Target, the bacterial flagellar basal body rod protein FlgB: MQIVDLIGRALSIRAFYHKVVSGNIANAQTPGYREKEIDFRRELDRRTGTEAGLAPSGDAGYTVTENPGHDGLARLDGNTVNLEDQTVKLTENQLMYQALVQMASKRFAMMKYLIGEGKR

Starting design, a minibinder of 91 residues: MTPEEQELIARITFDLALDALNDFKSKIEQLVAAGQYNAARSHARVLRELAVLLREYFANADISPELKRAAHDGYSALIDFADETMAEINA

Structure prediction before any mutation:
Amino acid sequence: MQIVDLIGRALSIRAFYHKVVSGNIANAQTPGYREKEIDFRRELDRRTGTEAGLAPSGDAGYTVTENPGHDGLARLDGNTVNLEDQTVKLTENQLMYQALVQMASKRFAMMKYLIGEGKR
Amino acid sequence: MTPEEQELIARITFDLALDALNDFKSKIEQLVAAGQYNAARSHARVLRELAVLLREYFANADISPELKRAAHDGYSALIDFADETMAEINA
């Protein structure tokens, strides 16, 4: 139970993070746009410190913050998005999500078999 | 469930998670051999983050000391592999 709950929470956060990074990429040319980010570890741990460990409904429960940029170079239009960095983040988030899905699928199938639904 | 059944489920869970991360390790090795170093680096960072997360999970689980030791050693080896790979790519 606990590990499947951990994986499920991580998947939810990663699905939301995909939206955040996609939004940054879509706005890489928007004057004044500031990169949005989340702290994955804080969001994962925060759920253990809130009501009953329930996953947030939709996107509303995650804290999104603004980041002034990763390169140390200011763009003249005030945009802080570094497209190359966002592309890497998107790729790594997709890899993380796929690995988490694989673990959940194998774990869930084994639990069904062992706990008795698979006995029927 | 009995304590014996709980320990068995935890052991199977550890093995399945470790196997999934070993698939990631194999992919990293293929990428390095192909000279695809940016992709290898991204995969190694993902492997490392997952291995750290799982190592912490099993360290805090209510399971036998033997399984805690096995999980610590197994996930630590993957962390070391990821770090060594990233160091070699960057050298």

The site was a mostly helical surface with a hydrophobic strip formed by target L95, M96, L100, M103, M110 and M111, joined by I3 and L6 near the N terminus. Charged target residues bordered it: R14, R41, E92, K106 and R107. The binder covered this surface with its first two helices. All structures and binding effects described here were predicted by computation, and none was measured. Each variant edited the reference, meaning the best binder so far, initially the starting design.

## Variant 1: D23K and E49L

Binder D23, on helix 1, only grazed target Q102 and K106, while E49, on helix 2, formed a salt bridge with target R14 and lay against M96. Together, D23K and E49L were predicted to diminish binding sharply. No reliable pose emerged. A lysine near target K106 may have been repelled, and leucine could not keep the bridge, but the two effects could not be separated.

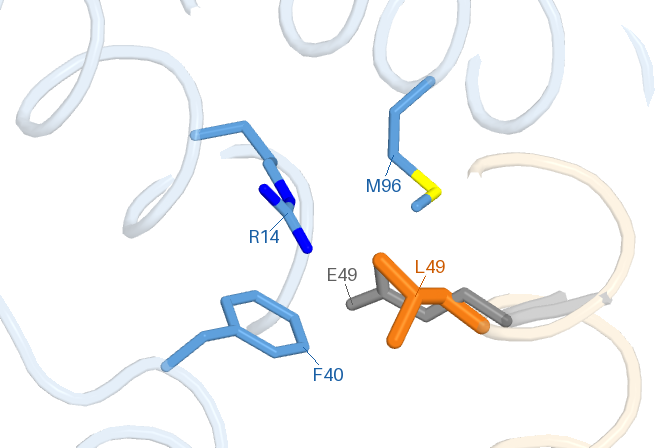
E49L beside target R14, F40 and M96, with the old side chain gray, the new one orange and target residues blue. Each close-up shows one of several predicted models, with close polar atoms joined by dashes; the text goes by what most predictions agree on, which may be fewer bonds.

## Variant 2: S42Y and L53W

On helix 2, S42Y replaced a serine hydrogen-bonded to target E92, and L53W a leucine resting on target L6. The pair was computed to be strongly unfavorable, and the binder could not be placed with confidence. Two large rings may have been more than this closely fitted helix could accommodate.

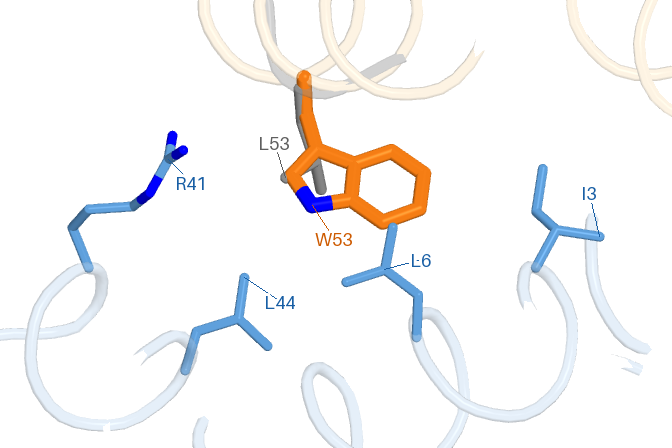
L53W laid onto the reference pose, with target I3, L6, R41 and L44.

## Variant 3: L16M and L50M

Two binder leucines became methionines: L16, on helix 1 against target K106, and L50, on helix 2 among target M96, L100 and M103. The variant underperformed in silico. Binder M16 added target M110 and binder M50 added target A99, so the contacts did not explain the decline. Holding two more flexible chains in place may have carried a cost.

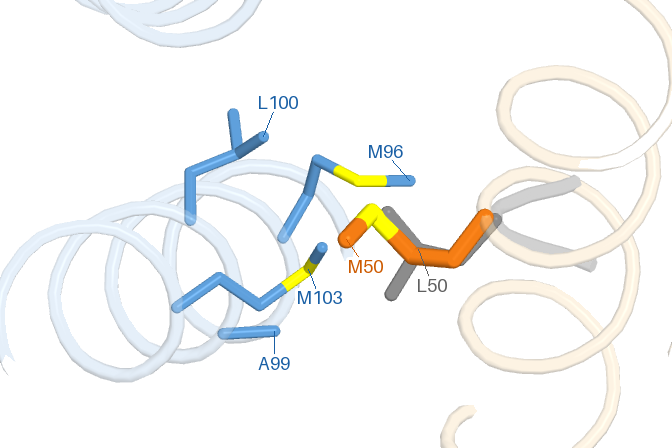
L50M among target M96, A99, L100 and M103.

## Variant 4: S42A and E56M

S42A removed the hydroxyl that bonded to target E92, and E56M, farther along helix 2, removed the charge paired with target R41. The modelled interaction got much weaker. The alanine only brushed target E92 and L95, while the methionine lay against R41. Losing polar links at both ends of the helix probably outweighed new contacts from binder A20 to target M103 and binder F24 to target A99.

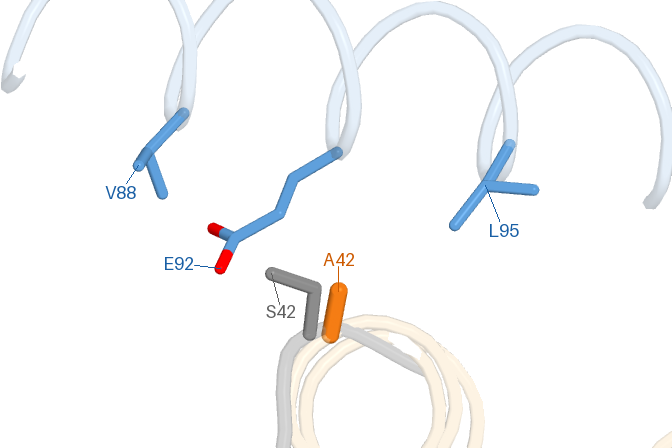
S42A near target V88, E92 and L95.

## Variant 5: V46Y and E49F

Binder V46 nestled among target E92, L95 and M96, one turn from the E49 bridge to target R14. With V46Y and E49F, predicted binding diminished greatly, and no dependable pose remained. Crowding seemed a likely cause, since both rings were added where helix 2 ran close to target M96.

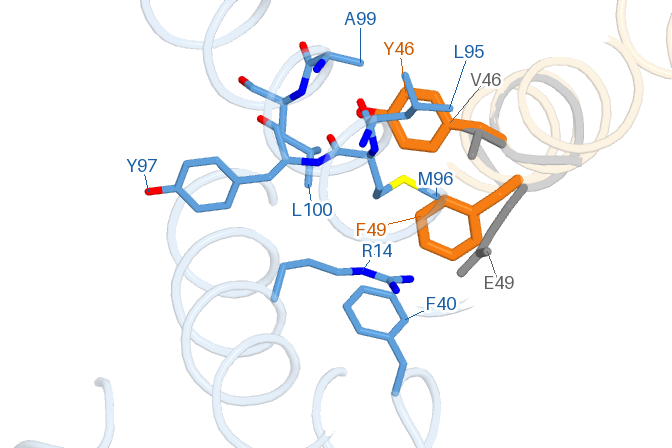
V46Y and E49F laid onto the reference pose, with target R14, F40, L95 and M96.

## Variant 6: L50P and Y57F

L50P changed the leucine facing target M96, L100 and M103. Y57F took the hydroxyl from a helix 2 tyrosine that contacted target Q2, I3 and L6 and hydrogen-bonded to the I3 backbone. This variant underperformed badly in silico and had no trustworthy pose. Proline was the likelier culprit, as it lacks the amide hydrogen a helix needs, though it was not tested alone.

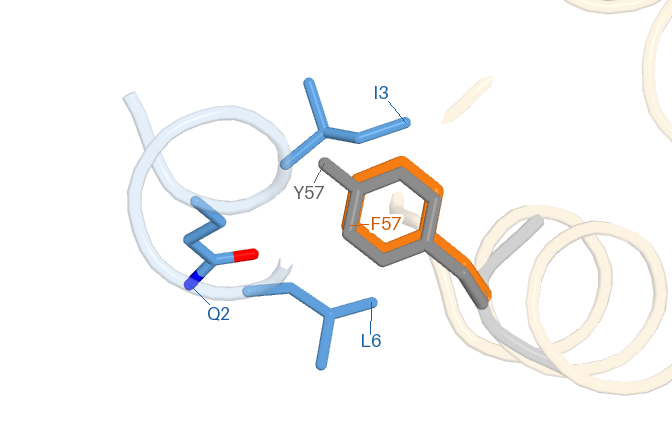
Y57F laid onto the reference pose, with target Q2, I3 and L6.

## Variant 7: L16E and S42N

L16E put an acid where leucine leaned on target K106, and S42N lengthened the side chain bonded to target E92. The combination was computed to be unfavorable. The glutamate hardly reached target K106 or M110 and made no salt bridge, while the asparagine touched E92 without a hydrogen bond. Binder F24 gained target A99, apparently too little to compensate.

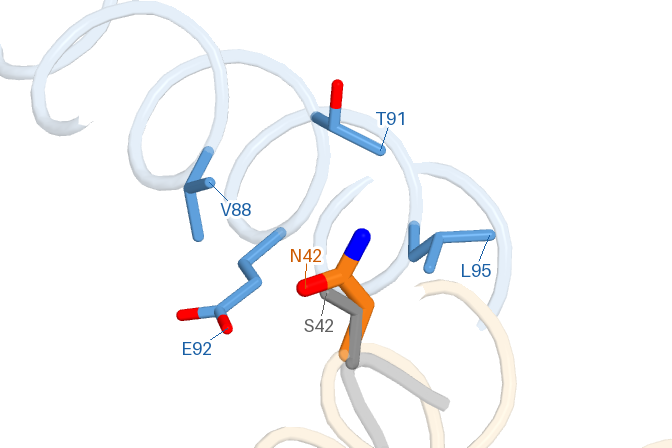
S42N with target V88, T91, E92 and L95.

## Variant 8: I12T and H43S

Binder I12, on helix 1, contacted target M110, and binder H43, on helix 2, covered target L95. After I12T and H43S, the modelled interaction became far weaker. Threonine still reached target M110, but serine scarcely met L95, and binder L50 lost target M103. Uncovering part of the hydrophobic strip was a plausible cause.

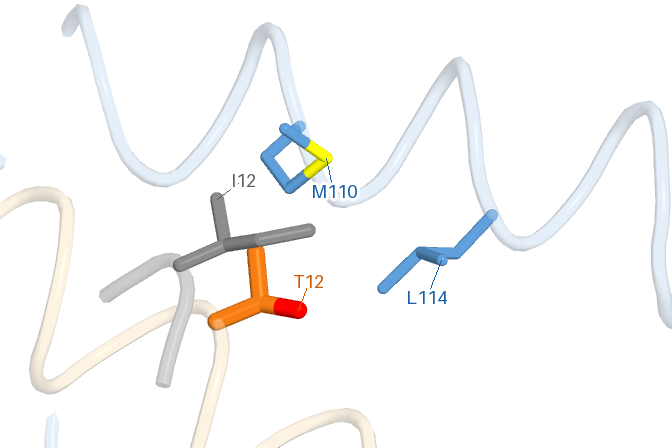
I12T beside target M110 and L114.

## Variant 9: I12G and A17T

On helix 1, I12G deleted the side chain touching target M110, and A17T enlarged an alanine that had no lasting contact. The edits were predicted to boost binding greatly, and both were carried forward in the new reference.

Glycine kept only a glancing contact with target M110. Binder T17 and A20 now met target M103, while binder L50 lost it. Helix 1 may have settled more snugly around that methionine, helped by added bulk at 17, less bulk at 12, or both.

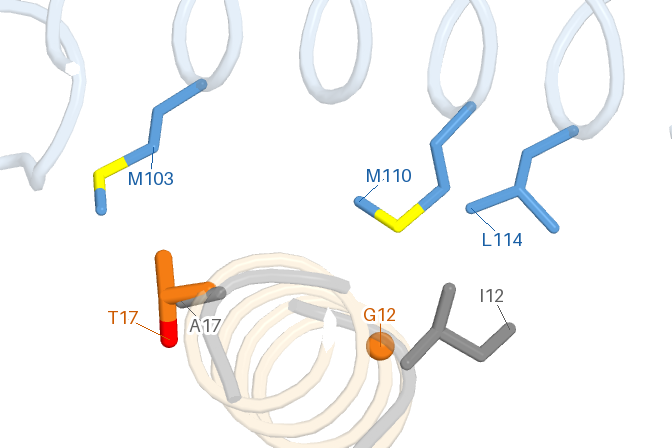
I12G and A17T with target M103, M110 and L114.

## Variant 10: L8I and R45F

L8I altered a helix 1 residue with no regular target partner, and R45F replaced a helix 2 arginine salt-bridged to target E92. Predicted binding was essentially unchanged, so the reference stayed. The phenylalanine lay against target E92, and binder E49 also lost its bridge to target R14. Either these bridges contributed little, or the ring's packing made up for them.

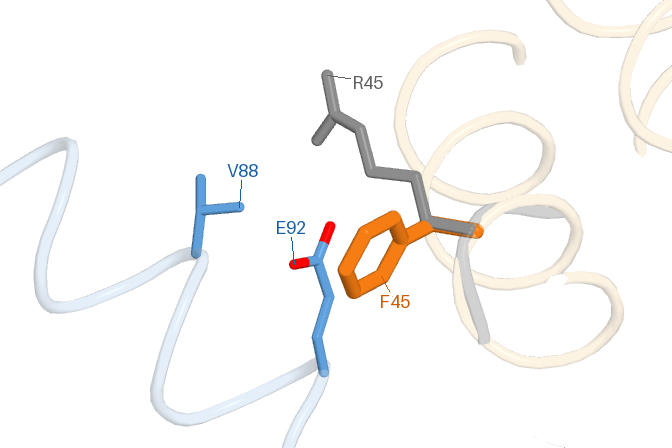
R45F beside target V88 and E92.

## Variant 11: T13S and E49K

T13S trimmed a helix 1 threonine that touched target I3 and hydrogen-bonded to R107, while E49K reversed the charge facing target R14. The result was computed to be highly unfavorable. The binder shifted: its K49 paired with target E84 and D85 and touched V88, and its S13 skimmed target M96, A99, L100 and M103. Binder I9 lost target M111, and binder E56 its bridge to target R41. Repulsion from target R14 may have encouraged the slide.

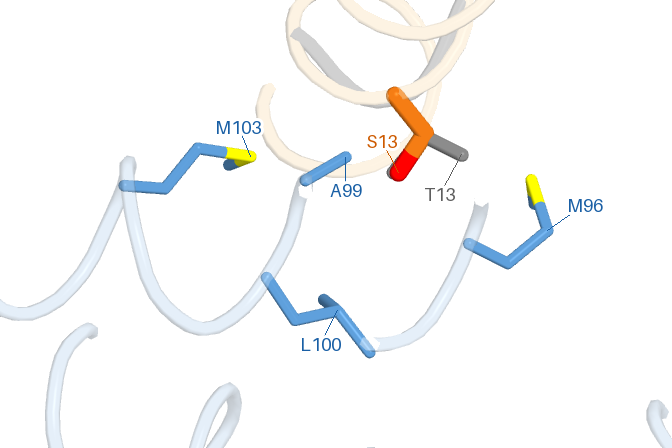
T13S, with the old binder laid onto the new pose, near target M96, A99, L100 and M103.

## Variant 12: T13D and A20V

T13D placed an acid where threonine hydrogen-bonded to target R107, and A20V enlarged the helix 1 alanine on target M103. The variant outperformed the reference in silico and replaced it, carrying both edits forward.

Aspartate kept the contact with target I3 and formed a salt bridge with R107, while valine reached target A99, Q102, M103 and K106. Binder L16 traded target M110 for M103, and binder F58 picked up target I3. Charge pairing and fuller packing could both have contributed.

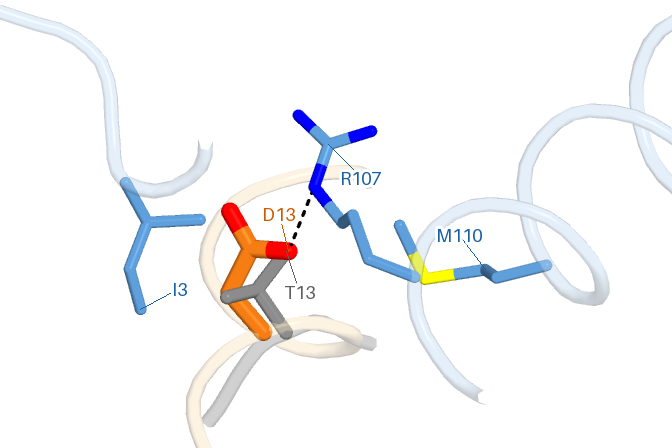
T13D with target I3, R107 and M110.

## Variant 13: F24G and E56A

F24G removed a helix 1 ring lying on target L95 and A99, and E56A removed the acid paired with target R41. The modelled interaction held about steady, and neither edit was kept. Neither new residue maintained a target contact, which suggested that the old contacts were dispensable in this reference.

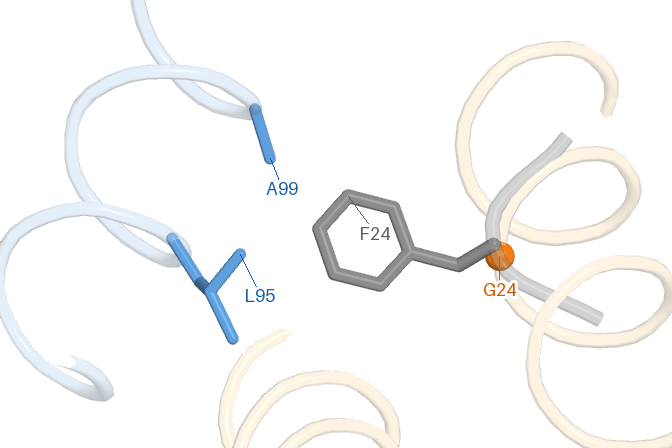
F24G beside target L95 and A99.

## Variant 14: D13L and L16M

D13L exchanged the aspartate bridged to target R107 for a hydrophobic residue, and L16M changed the leucine against target M103, K106 and R107. The pair was predicted to diminish binding. Methionine kept the same partners, and binder L13 touched target I3, R107 and M110, but binder L54 lost target M103. The missing salt bridge was an obvious suspect, although L16M had also been part of unfavorable variant 3.

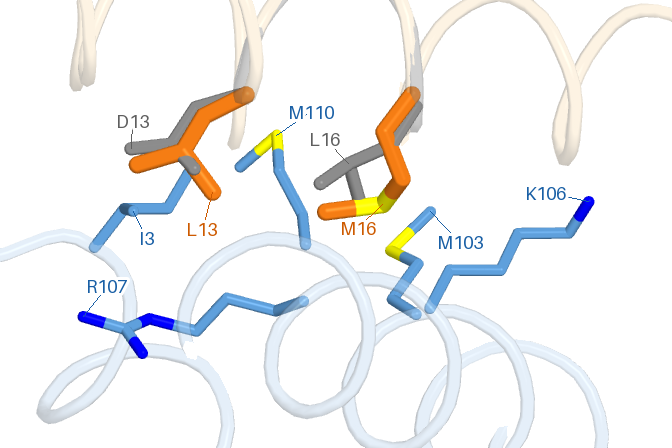
L16M and D13L with target I3, M103, K106, R107 and M110.

## Variant 15: I9Q and Y57F

I9Q made polar the helix 1 residue on target M111. Y57F removed a hydroxyl from the tyrosine that, in this reference, hydrogen-bonded to the backbone of target M1 and I3. The variant performed on a par with the reference in silico and was not retained. Glutamine hydrogen-bonded to target Q2 and R107, while phenylalanine covered target M1, Q2, I3 and L6. The ring may have sufficed, or the new bonds offset the old.

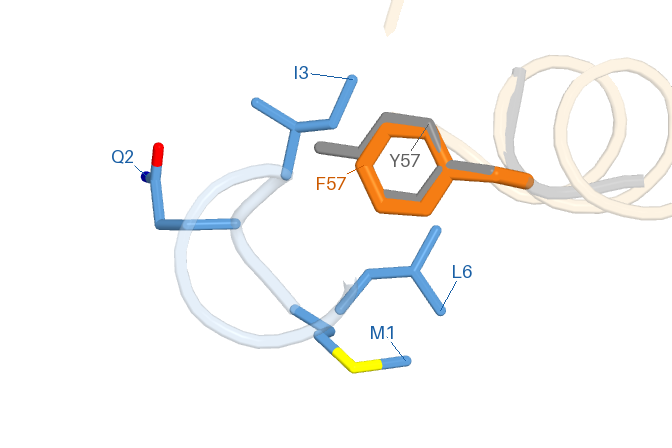
Y57F with target M1, Q2, I3 and L6.

## Variant 16: E29Q and Y57H

E29Q neutralized a helix 1 residue with no persistent target contact, and Y57H put a smaller ring where tyrosine gripped the target's N terminus. The edits were computed to be roughly neutral, leaving the reference in place. Histidine lacked the backbone hydrogen bonds but still met target Q2, I3 and L6, suggesting that ring packing mattered more here.

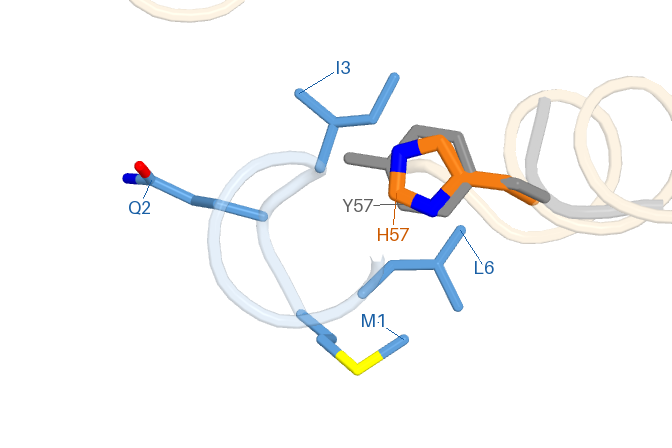
Y57H with target M1, Q2, I3 and L6.

## Variant 17: L50Y and Y57A

L50Y enlarged the leucine on target M96 and L100, while Y57A removed the ring against target Q2, I3 and L6. The modelled interaction got weaker. Binder Y50 added target A99 and a hydrogen bond to the M96 backbone, but the alanine only grazed target I3. Binder R45 and V46 lost their packing against target E92, and binder L54 left target M103. Extra central bulk, the missing ring or both may have unseated helix 2.

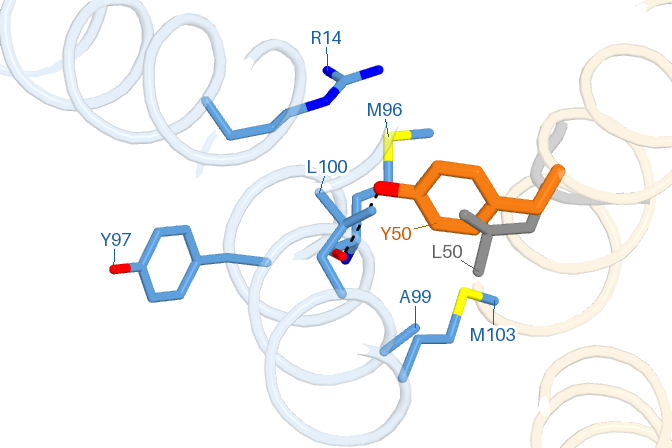
L50Y among target M96, A99, L100 and M103.

## Variant 18: L16Y and E49V

L16Y introduced a ring where leucine met target M103, K106 and R107, and E49V removed the acid bridged to target R14. Predicted binding hardly moved, and the reference was kept. Tyrosine held the old partners and added target M110, while valine sat against target F40 and M96. Hydrophobic contact may have compensated for the bridge, which did not appear essential.

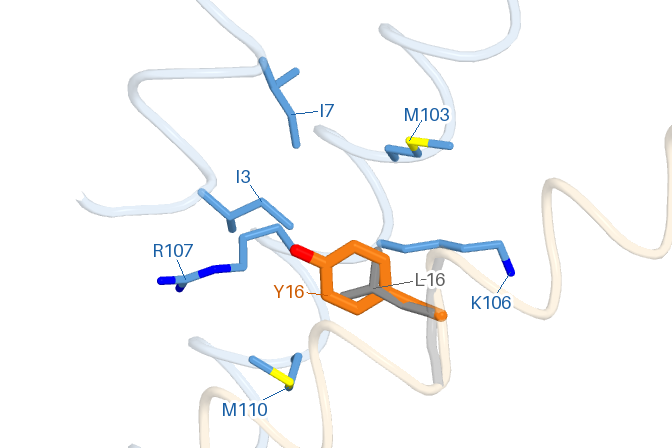
L16Y with target M103, K106, R107 and M110.

## Variant 19: L16M and V46Y

L16M changed the leucine on target M103, K106 and R107, and V46Y replaced the valine among target E92, L95 and M96. The variant underperformed by a wide margin in silico. Both positions kept their partners, and tyrosine added hydrogen bonds to target E92 and the backbone of E92 and N93. However, binder F24, R45 and L54 lost their packing against target L95, E92 and M103, respectively. The ring probably wedged the surfaces apart, consistent with variant 5, though it was never tested alone.

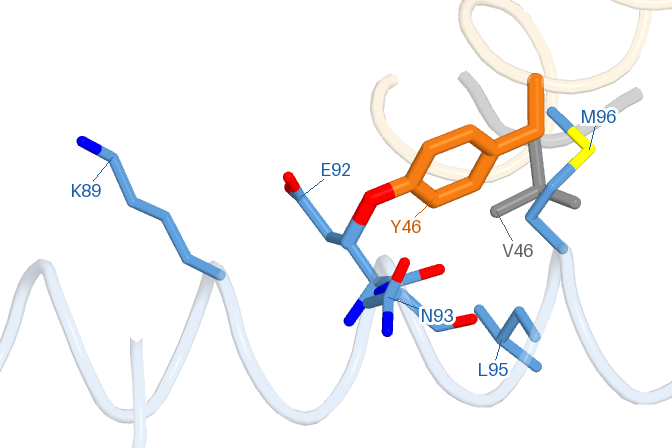
V46Y with target K89, E92, N93, L95 and M96.

## The final design and its site

The best design overall was variant 12: MTPEEQELIARGDFDLTLDVLNDFKSKIEQLVAAGQYNAARSHARVLRELAVLLREYFANADISPELKRAAHDGYSALIDFADETMAEINA

It carried I12G, T13D, A17T and A20V, all on helix 1. Its interface was modelled with confidence, and it far outperformed the starting design in silico.

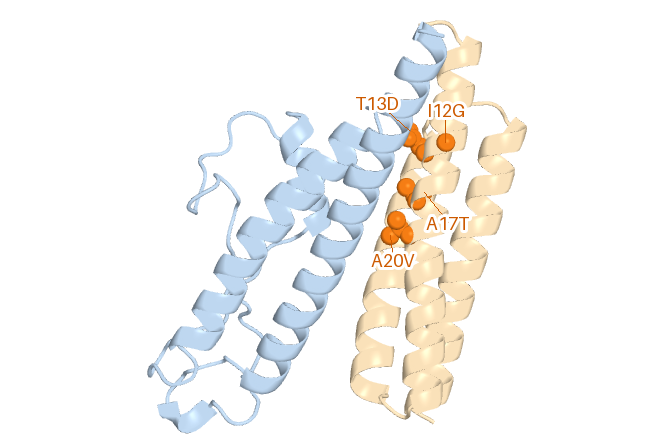
The final complex, with the target pale blue, the binder pale orange and side chains that differ from the start as orange spheres.

Because edits came in pairs, preferences at single positions remained inferences. On helix 1, the predictions favored compact, branched side chains at binder 17 and 20 around target M103, alongside glycine at 12 and an aspartate at 13 facing target R107. Leucine suited binder 16 and tyrosine was tolerated, whereas every variant with methionine or glutamate there underperformed.

On helix 2, they favored keeping binder V46, L50, L53 and L54 as moderate aliphatic residues along the hydrophobic strip, with S42 and H43 against target E92 and L95. Binder 57 appeared to need a ring at the target's N terminus, with tyrosine, phenylalanine and histidine all serving. The salt bridges from binder 45, 49 and 56 could be given up in some combinations. The predictions argued against large rings at binder 42, 46, 50 and 53, proline within helix 2, and lysines facing target R14 or K106. Added contacts were no guarantee of stronger predicted binding, especially when neighboring residues lost theirs.